Interviewer: An exposed phenylalanine stands out among the acidic side chains at this site on a signal transduction histidine kinase from Alphaproteobacteria.

The target sequence is: MGFDLHGRAVLVVEDDFYLADDTRQFLEDAGAEVLGPVSAAEEALSLLEIRRPDCAVVDVNLGAGPSFGLASALQARGIPFVFLTGYDRDIVPAEFRDVPCLQKPVDPGKVVGAIVTLESGARNYSKK

The starting minibinder, 77 residues long, is: MLEEMRRIIRDAFEENDIDFRELMRAKMKSSEKGFEFLAKYIKDEEDLKLLEEIAKNPKDIPRFMAFASIVMAEFRR

Predicted structure:
């Protein structure tokens, strides 16, 4: 069961350097082009104005506590994403209840698997 | 100015042996730290003038670093 993300651009938003770098490496090993990693929502929002990713990995907490402004921007653009969180998933607002959520500490392989699953689900979303 | 940001970053990566992990480490501390890191590699007088203009507008630094992330991804291919 090899993961294949060739031809896909994945935005990684995470402020933990080692997790971000490990996640980038695993995604690149699966063939993805990784945009970032970026550690700040404002840099991520700027990047979205320049380049549209196919999907994203978004940490719930980027240093100032939980924030969902970037998640709202991704939803508004129709960009599928998964959350990473060190919190209970109950902190995630109901409007994001259908967004996959991975609890830290997270194995980078599970992050890649969630992105692959998200890519398959996004294709099925087109009928809504 | 946006095309010039991309060009300056690409030129810096092509002309220098920039350690991408150290760039990533700096930019993940803050956009300002990433900007300062890259600025050390810029020698051209006209490019330095543009960096000074970018530094005057706080919103331009995150935009510059967003371009750095995109160009870095291109170089990793």
């Amino acid at each position: 069961m090899g993961f294949d993300l060739h031809g896909r651009a994945v935005l990684v938003v995470e402020d933990d350097f080692y997790l971000a770098d490990d996640t980038r490496q695993f995604l690149e090993d699966a063939g993805a082009e990784v945009l970032g990693p970026v550690s700040a929502a404002e840099e991520a929002l700027s990047l979205l104005e320049i380049r549209r990713p196919d999907c994203a990995v978004v940490d719930v907490n980027l240093g100032a506590g939980p924030s969902f402004g970037l998640a709202s921007a991704l939803q508004a653009r129709g960009i599928p994403f998964v959350f990473l969180t060190g919190y209970d998933r109950d902190i995630v607002p109901a409007e994001f209840r259908d967004v996959p959520c991975l609890q830290k500490p997270v194995d980078p392989g599970k992050v890649v698997g969630a992105i692959v699953t998200l890519e398959s689900g996004a294709r099925n979303y087109s009928k809504k | 100015m946006l095309e010039e940001m991309r060009r300056i970053i690409r030129d810096a990566f092509e002309e220098n042996d920039i350690d991408f992990r150290e760039l990533m480490r700096a930019k993940m501390k803050s956009s300002e730290k990433g900007f300062e890191f890259l600025a050390k590699y810029i020698k051209d007088e006209e490019d330095l003038k543009l960096l000074e203009e970018i530094a005057k507008n706080p919103k331009d630094i995150p935009r510059f670093m967003a371009f750095a992330s995109i160009v870095m991804a291109e170089f990793r291919r």

How do the two meet?

Designer: Every structure and binding outcome here is a computational prediction, not a measurement. The binder's helix 2 lies against that phenylalanine, target F17, and nearby D21 and P37. Its helix 5 follows the target helix bearing E42, E43, L47 and I50.

Interviewer: The first trial is M24→K, in binder helix 2. What happens?

Designer: It ranks far worse than the start. The methionine rests against target F17, D21 and P37, whereas the lysine variant has no reliable binding pose. Burying a charge beside those two rings is probably costly, even with an aspartate nearby.

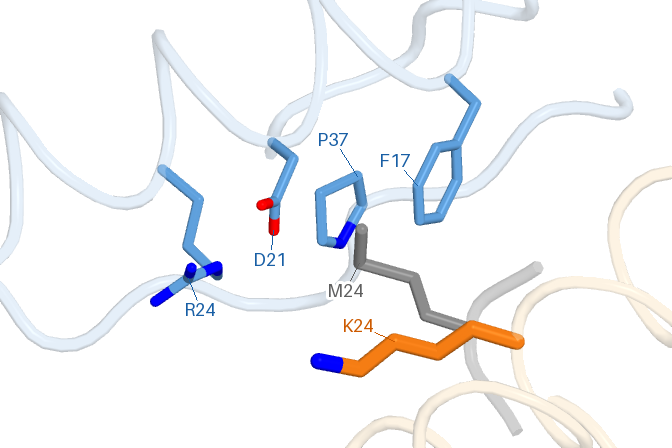
Binder M24→K beside target F17, D21, R24 and P37, with the old side chain gray, the new one orange and target residues blue. Here and below, any dashes link polar atoms that lie close in one sampled model; some don't hold up in repeat predictions, and the text doesn't count them.

Interviewer: And K27→H, on the same helix?

Designer: The ranking hardly moves, so lysine stays. It hydrogen-bonds to the backbone of target P37 and forms a salt bridge with E43, while histidine only grazes V38, S39 and E43. Binder S69 also loses its bond to E43, though a new one from binder R76 to the target's V34 backbone may compensate.

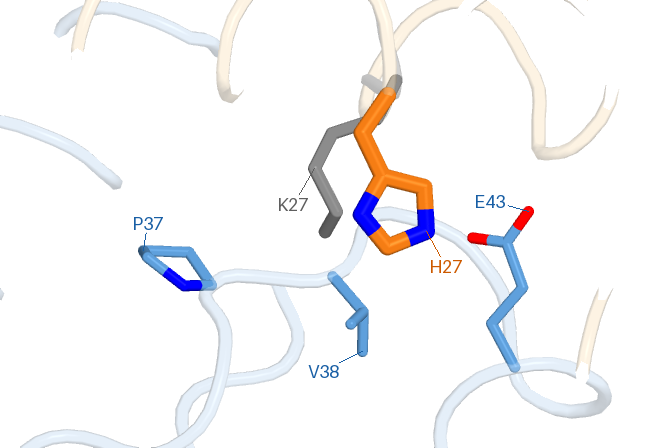
Binder K27→H with target P37, V38 and E43.

Interviewer: What about R25→Y?

Designer: Predicted binding is essentially unchanged, and the swap is not kept. Arginine and tyrosine both lean on target F17 from helix 2, so an aromatic ring seems to add little.

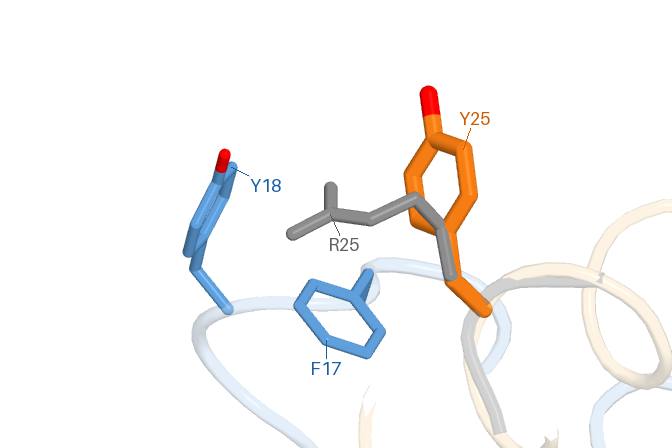
Binder R25→Y near target F17 and Y18.

Interviewer: Over in helix 5, what does S69→Q do?

Designer: It is predicted to impair binding severely. Serine hydrogen-bonds to target E43, but with glutamine the binder cannot be placed with confidence. The longer side chain may not fit.

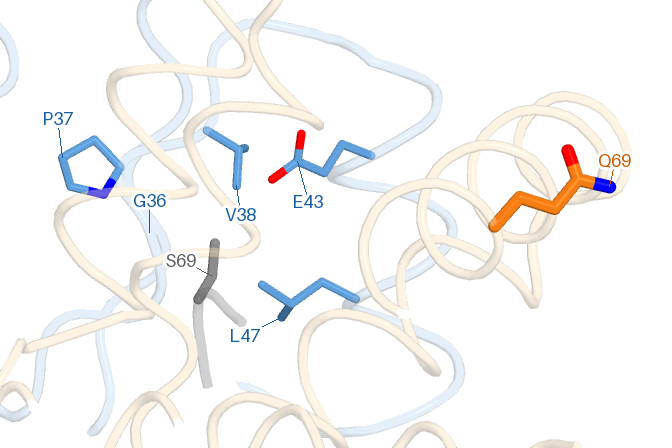
Binder S69→Q laid onto the earlier design's pose, with target G36, P37, V38, E43 and L47.

Interviewer: And S69→N?

Designer: That ranks better and becomes the running best. Asparagine keeps the hydrogen bond to target E43 and also sits against G36. One carbon shorter than glutamine, it plausibly fills the space without crowding. Elsewhere, binder M28 trades contact with target A20 for P37, and binder K27 loses its salt bridge.

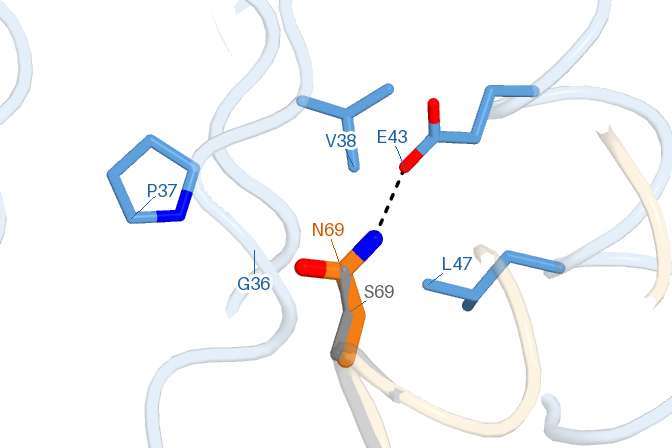
Binder S69→N among target G36, P37, V38, E43 and L47.

Interviewer: How does R21→V fare, back in helix 2?

Designer: It ranks far below the running best. Arginine lies against target F17 and pairs with D21, and valine leaves no dependable pose. A short, branched side chain offers neither that reach nor that charge, and either loss could matter.

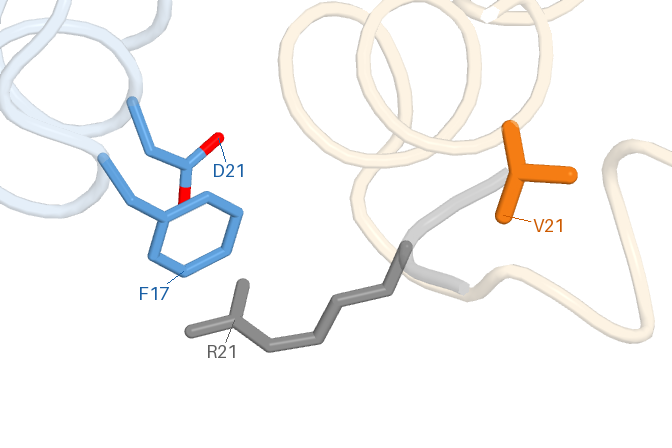
Binder R21→V overlaid on the earlier design's pose, with target F17 and D21.

Interviewer: What comes of P62→F, in helix 5?

Designer: The swap is predicted to strengthen binding, and it joins N69 in the running best. Proline touches only target E42, while phenylalanine spans E42 and E43. Glutamates have nonpolar stems, and covering them may outweigh the backbone hydrogen bond that binder M28 loses to target S39.

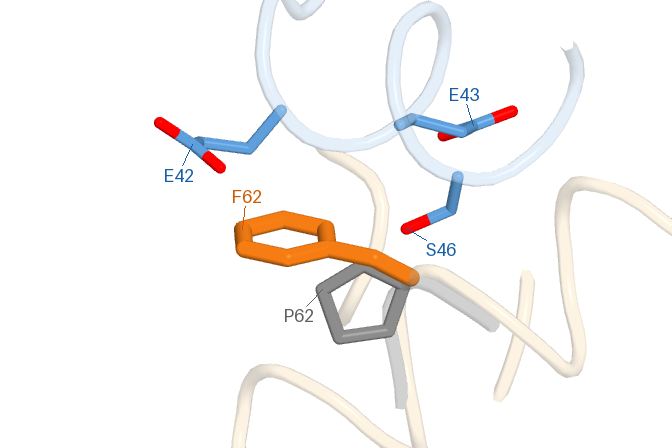
Binder P62→F beside target E42, E43 and S46.

Interviewer: What about N69→A?

Designer: It ranks worse, so asparagine stays. Alanine cannot hydrogen-bond to target E43 and merely brushes G36, V38 and L47. Binder K27 regains its salt bridge and binder R76 bonds to the target's V34 backbone, apparently without making up the loss. Binder R21 also approaches the like-charged target R24.

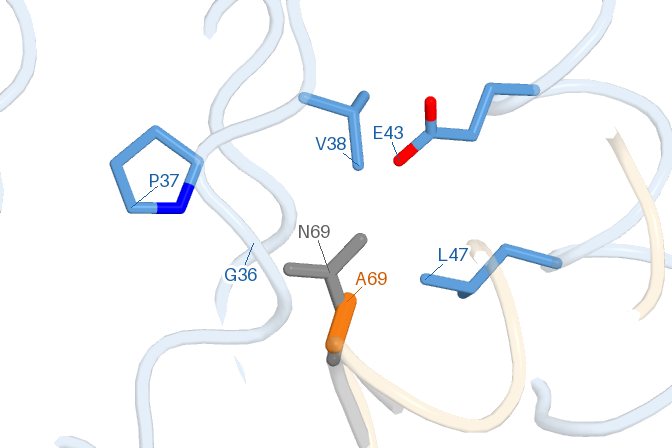
Binder N69→A with target G36, P37, V38, E43 and L47.

Interviewer: And R77→Q, at the binder's tail?

Designer: It ranks about level and is not carried forward. Arginine has no lasting contact with the target, while glutamine touches target E33. A contact from a presumably mobile chain end may be worth little.

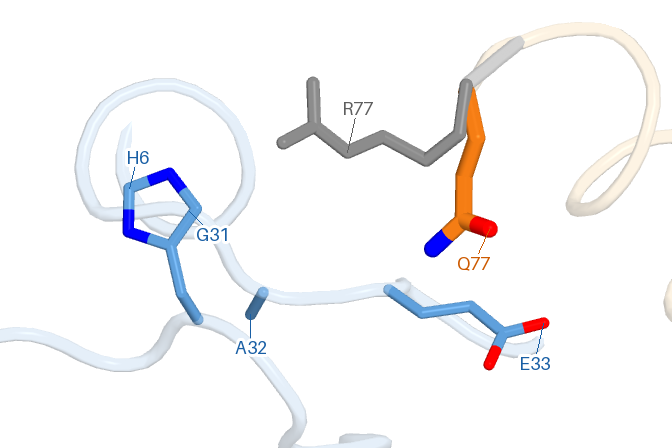
Binder R77→Q near target H6, G31, A32 and E33.

Interviewer: What does F62→D do?

Designer: It is predicted to weaken binding greatly. Aspartate keeps contact with target E43 but loses E42, and it puts a negative charge beside both, so repulsion is a likely cause. A backbone hydrogen bond to target S39 also shifts from binder K27 to M28.

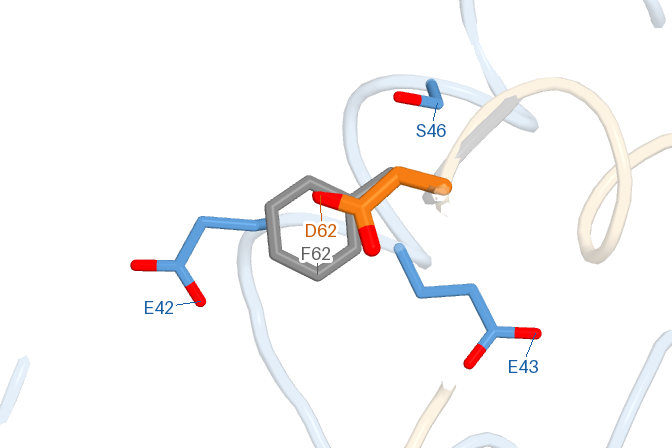
Binder F62→D beside target E42, E43 and S46.

Interviewer: The next trial pairs A26→I in helix 2 with F67→M in helix 5. How does it rank?

Designer: Better, and both swaps enter the running best. Neither residue at binder position 26 steadily touches the target, and methionine meets target I50 as phenylalanine does. Binder L2 now reaches I50 too, while binder M28 regains target A20 and takes over the S39 backbone bond from binder K27. That suggests a subtle repacking, but neither swap can be credited alone.

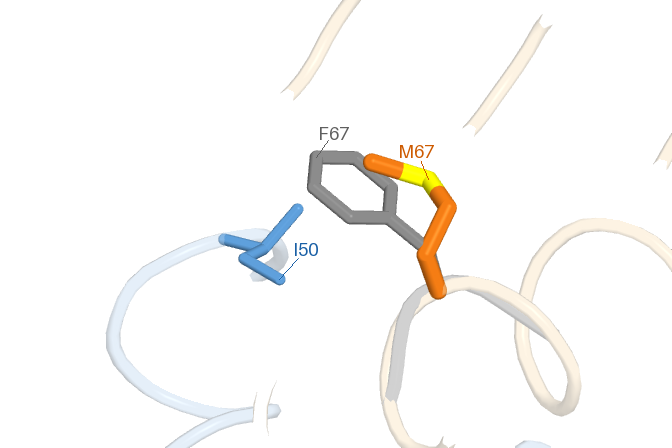
Binder F67→M next to target I50.

Interviewer: What about K27→R?

Designer: It ranks far worse. Arginine keeps lysine's hydrogen bond to the target's P37 backbone and adds a salt bridge with E43, so the contacts do not explain the drop.

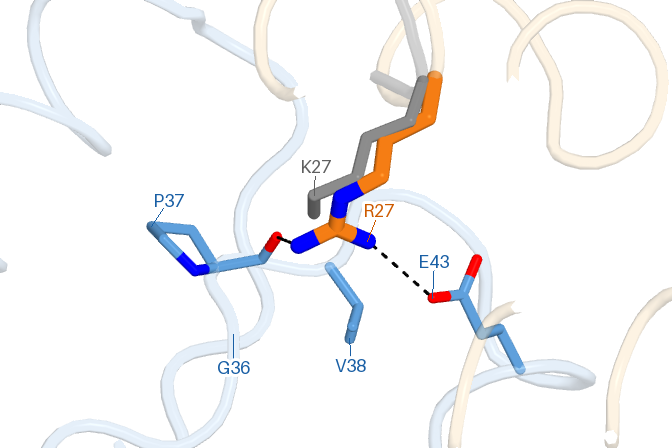
Binder K27→R with target G36, P37, V38 and E43.

Interviewer: And N69→T?

Designer: Predicted binding holds about steady, and asparagine remains. Threonine preserves the contact with target G36 and the bond to E43, adding a contact with L47, while binder K27 recovers its salt bridge. A compact hydrogen-bond donor seems to be what suits this spot.

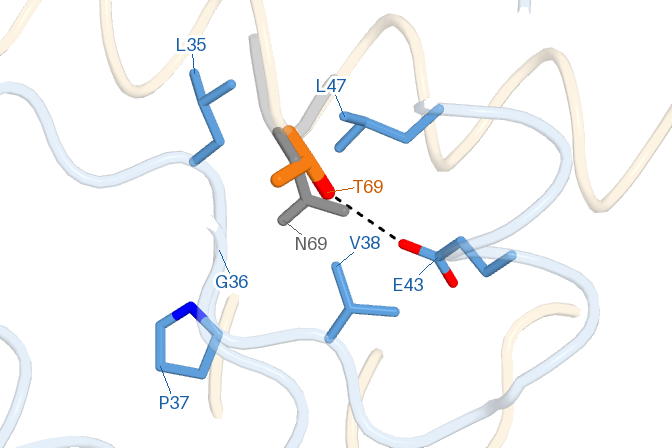
Binder N69→T among target L35, G36, P37, V38, E43 and L47.

Interviewer: How does M24→Y turn out?

Designer: It is predicted to impair binding. Tyrosine still meets target F17, D21 and P37 and hydrogen-bonds to the D21 backbone, but drops the contact methionine now has with target R24. Binder M28 also loses target A20. The rigid ring may fit less well, despite new salt bridges from binder K27 and R63 to target E43 and E49, respectively.

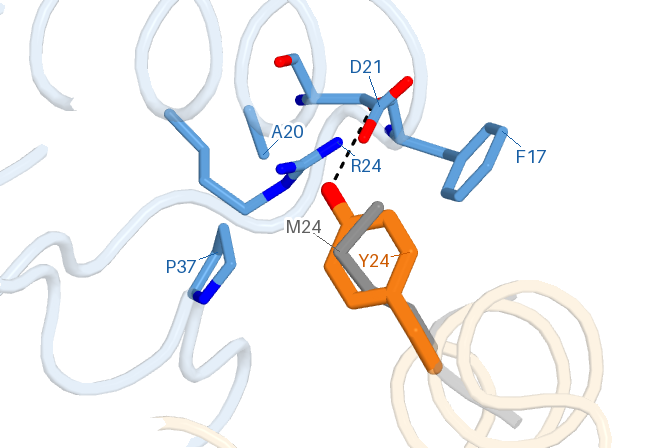
Binder M24→Y with target F17, A20, D21, R24 and P37.

Interviewer: What about S31→H, in helix 3, together with F62→N?

Designer: The pair ranks far worse. Histidine keeps serine's hydrogen bond to target E43 and rests against it. Asparagine only skims target E42 and S46, and binder M65 loses contact with E43. Losing the ring's cover is a plausible cause, but this trial cannot separate the two swaps.

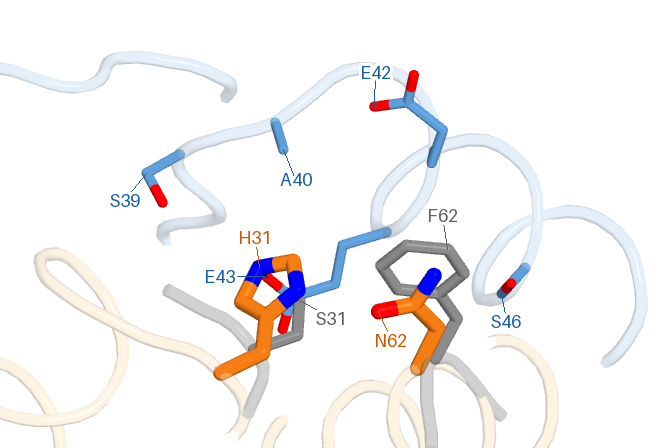
Binder F62→N and S31→H near target S39, A40, E42, E43 and S46.

Interviewer: And S31→Y by itself?

Designer: That is predicted to weaken binding. Serine's bond to target E43 disappears, and tyrosine finds no stable contact, perhaps because it is too long to put its hydroxyl in the same place. The salt bridges from binder K27 and R63 appear again without rescuing it.

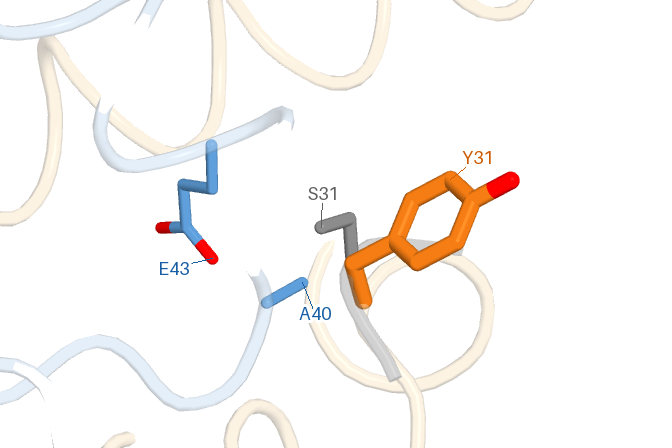
Binder S31→Y beside target A40 and E43.

Interviewer: What does L2→I do, in helix 1?

Designer: It ranks much the same, so leucine stays. Both side chains touch target I50, and this contact seems indifferent to where they branch.

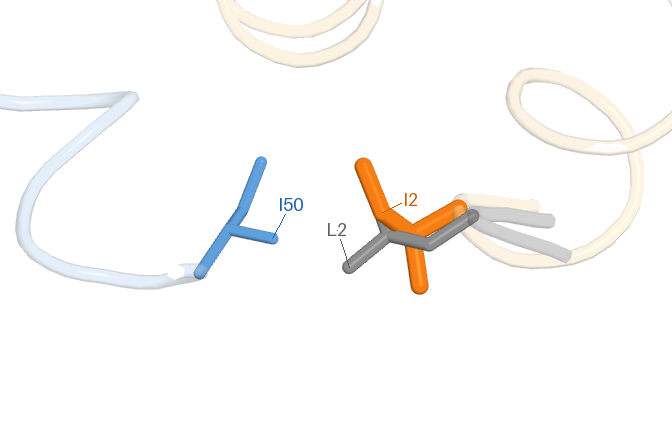
Binder L2→I next to target I50.

Interviewer: Which design is best overall?

Designer: The one carrying A26→I, P62→F, F67→M and S69→N. It ranks far better than the start, and its interface is predicted with confidence.

Its sequence is: MLEEMRRIIRDAFEENDIDFRELMRIKMKSSEKGFEFLAKYIKDEEDLKLLEEIAKNPKDIFRFMAMANIVMAEFRR

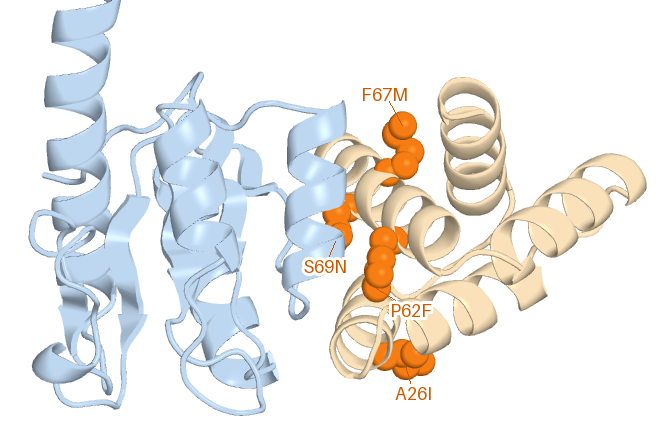
The whole final complex, with the target pale blue, the binder pale orange and side chains that differ from the start as orange spheres.

Interviewer: So what does this target want from a binder?

Designer: The predictions favor covering two neighboring patches. Around target F17, D21 and P37, they favor long, flexible binder side chains: arginine at 21 for reach and charge, and methionine at 24 for nonpolar contact. Binder M28 also lies across this patch, though no swap tests it.

Around target E43, they favor compact hydrogen-bond donors on the binder, serine at 31 and asparagine or threonine at 69, with phenylalanine at 62 covering the glutamates. Lysine or histidine suits binder position 27. Nonpolar binder residues at 2, 66, 67 and 70 cover target L47 and I50, while binder positions 25 and 77 tolerate the swaps tried.

The predictions argue against valine at binder position 21, lysine or tyrosine at 24, arginine at 27, tyrosine at 31, aspartate at 62, and glutamine or alanine at 69. Nor do they reliably reward extra salt bridges: acidic as this surface is, the size and fit of a side chain appear to matter more.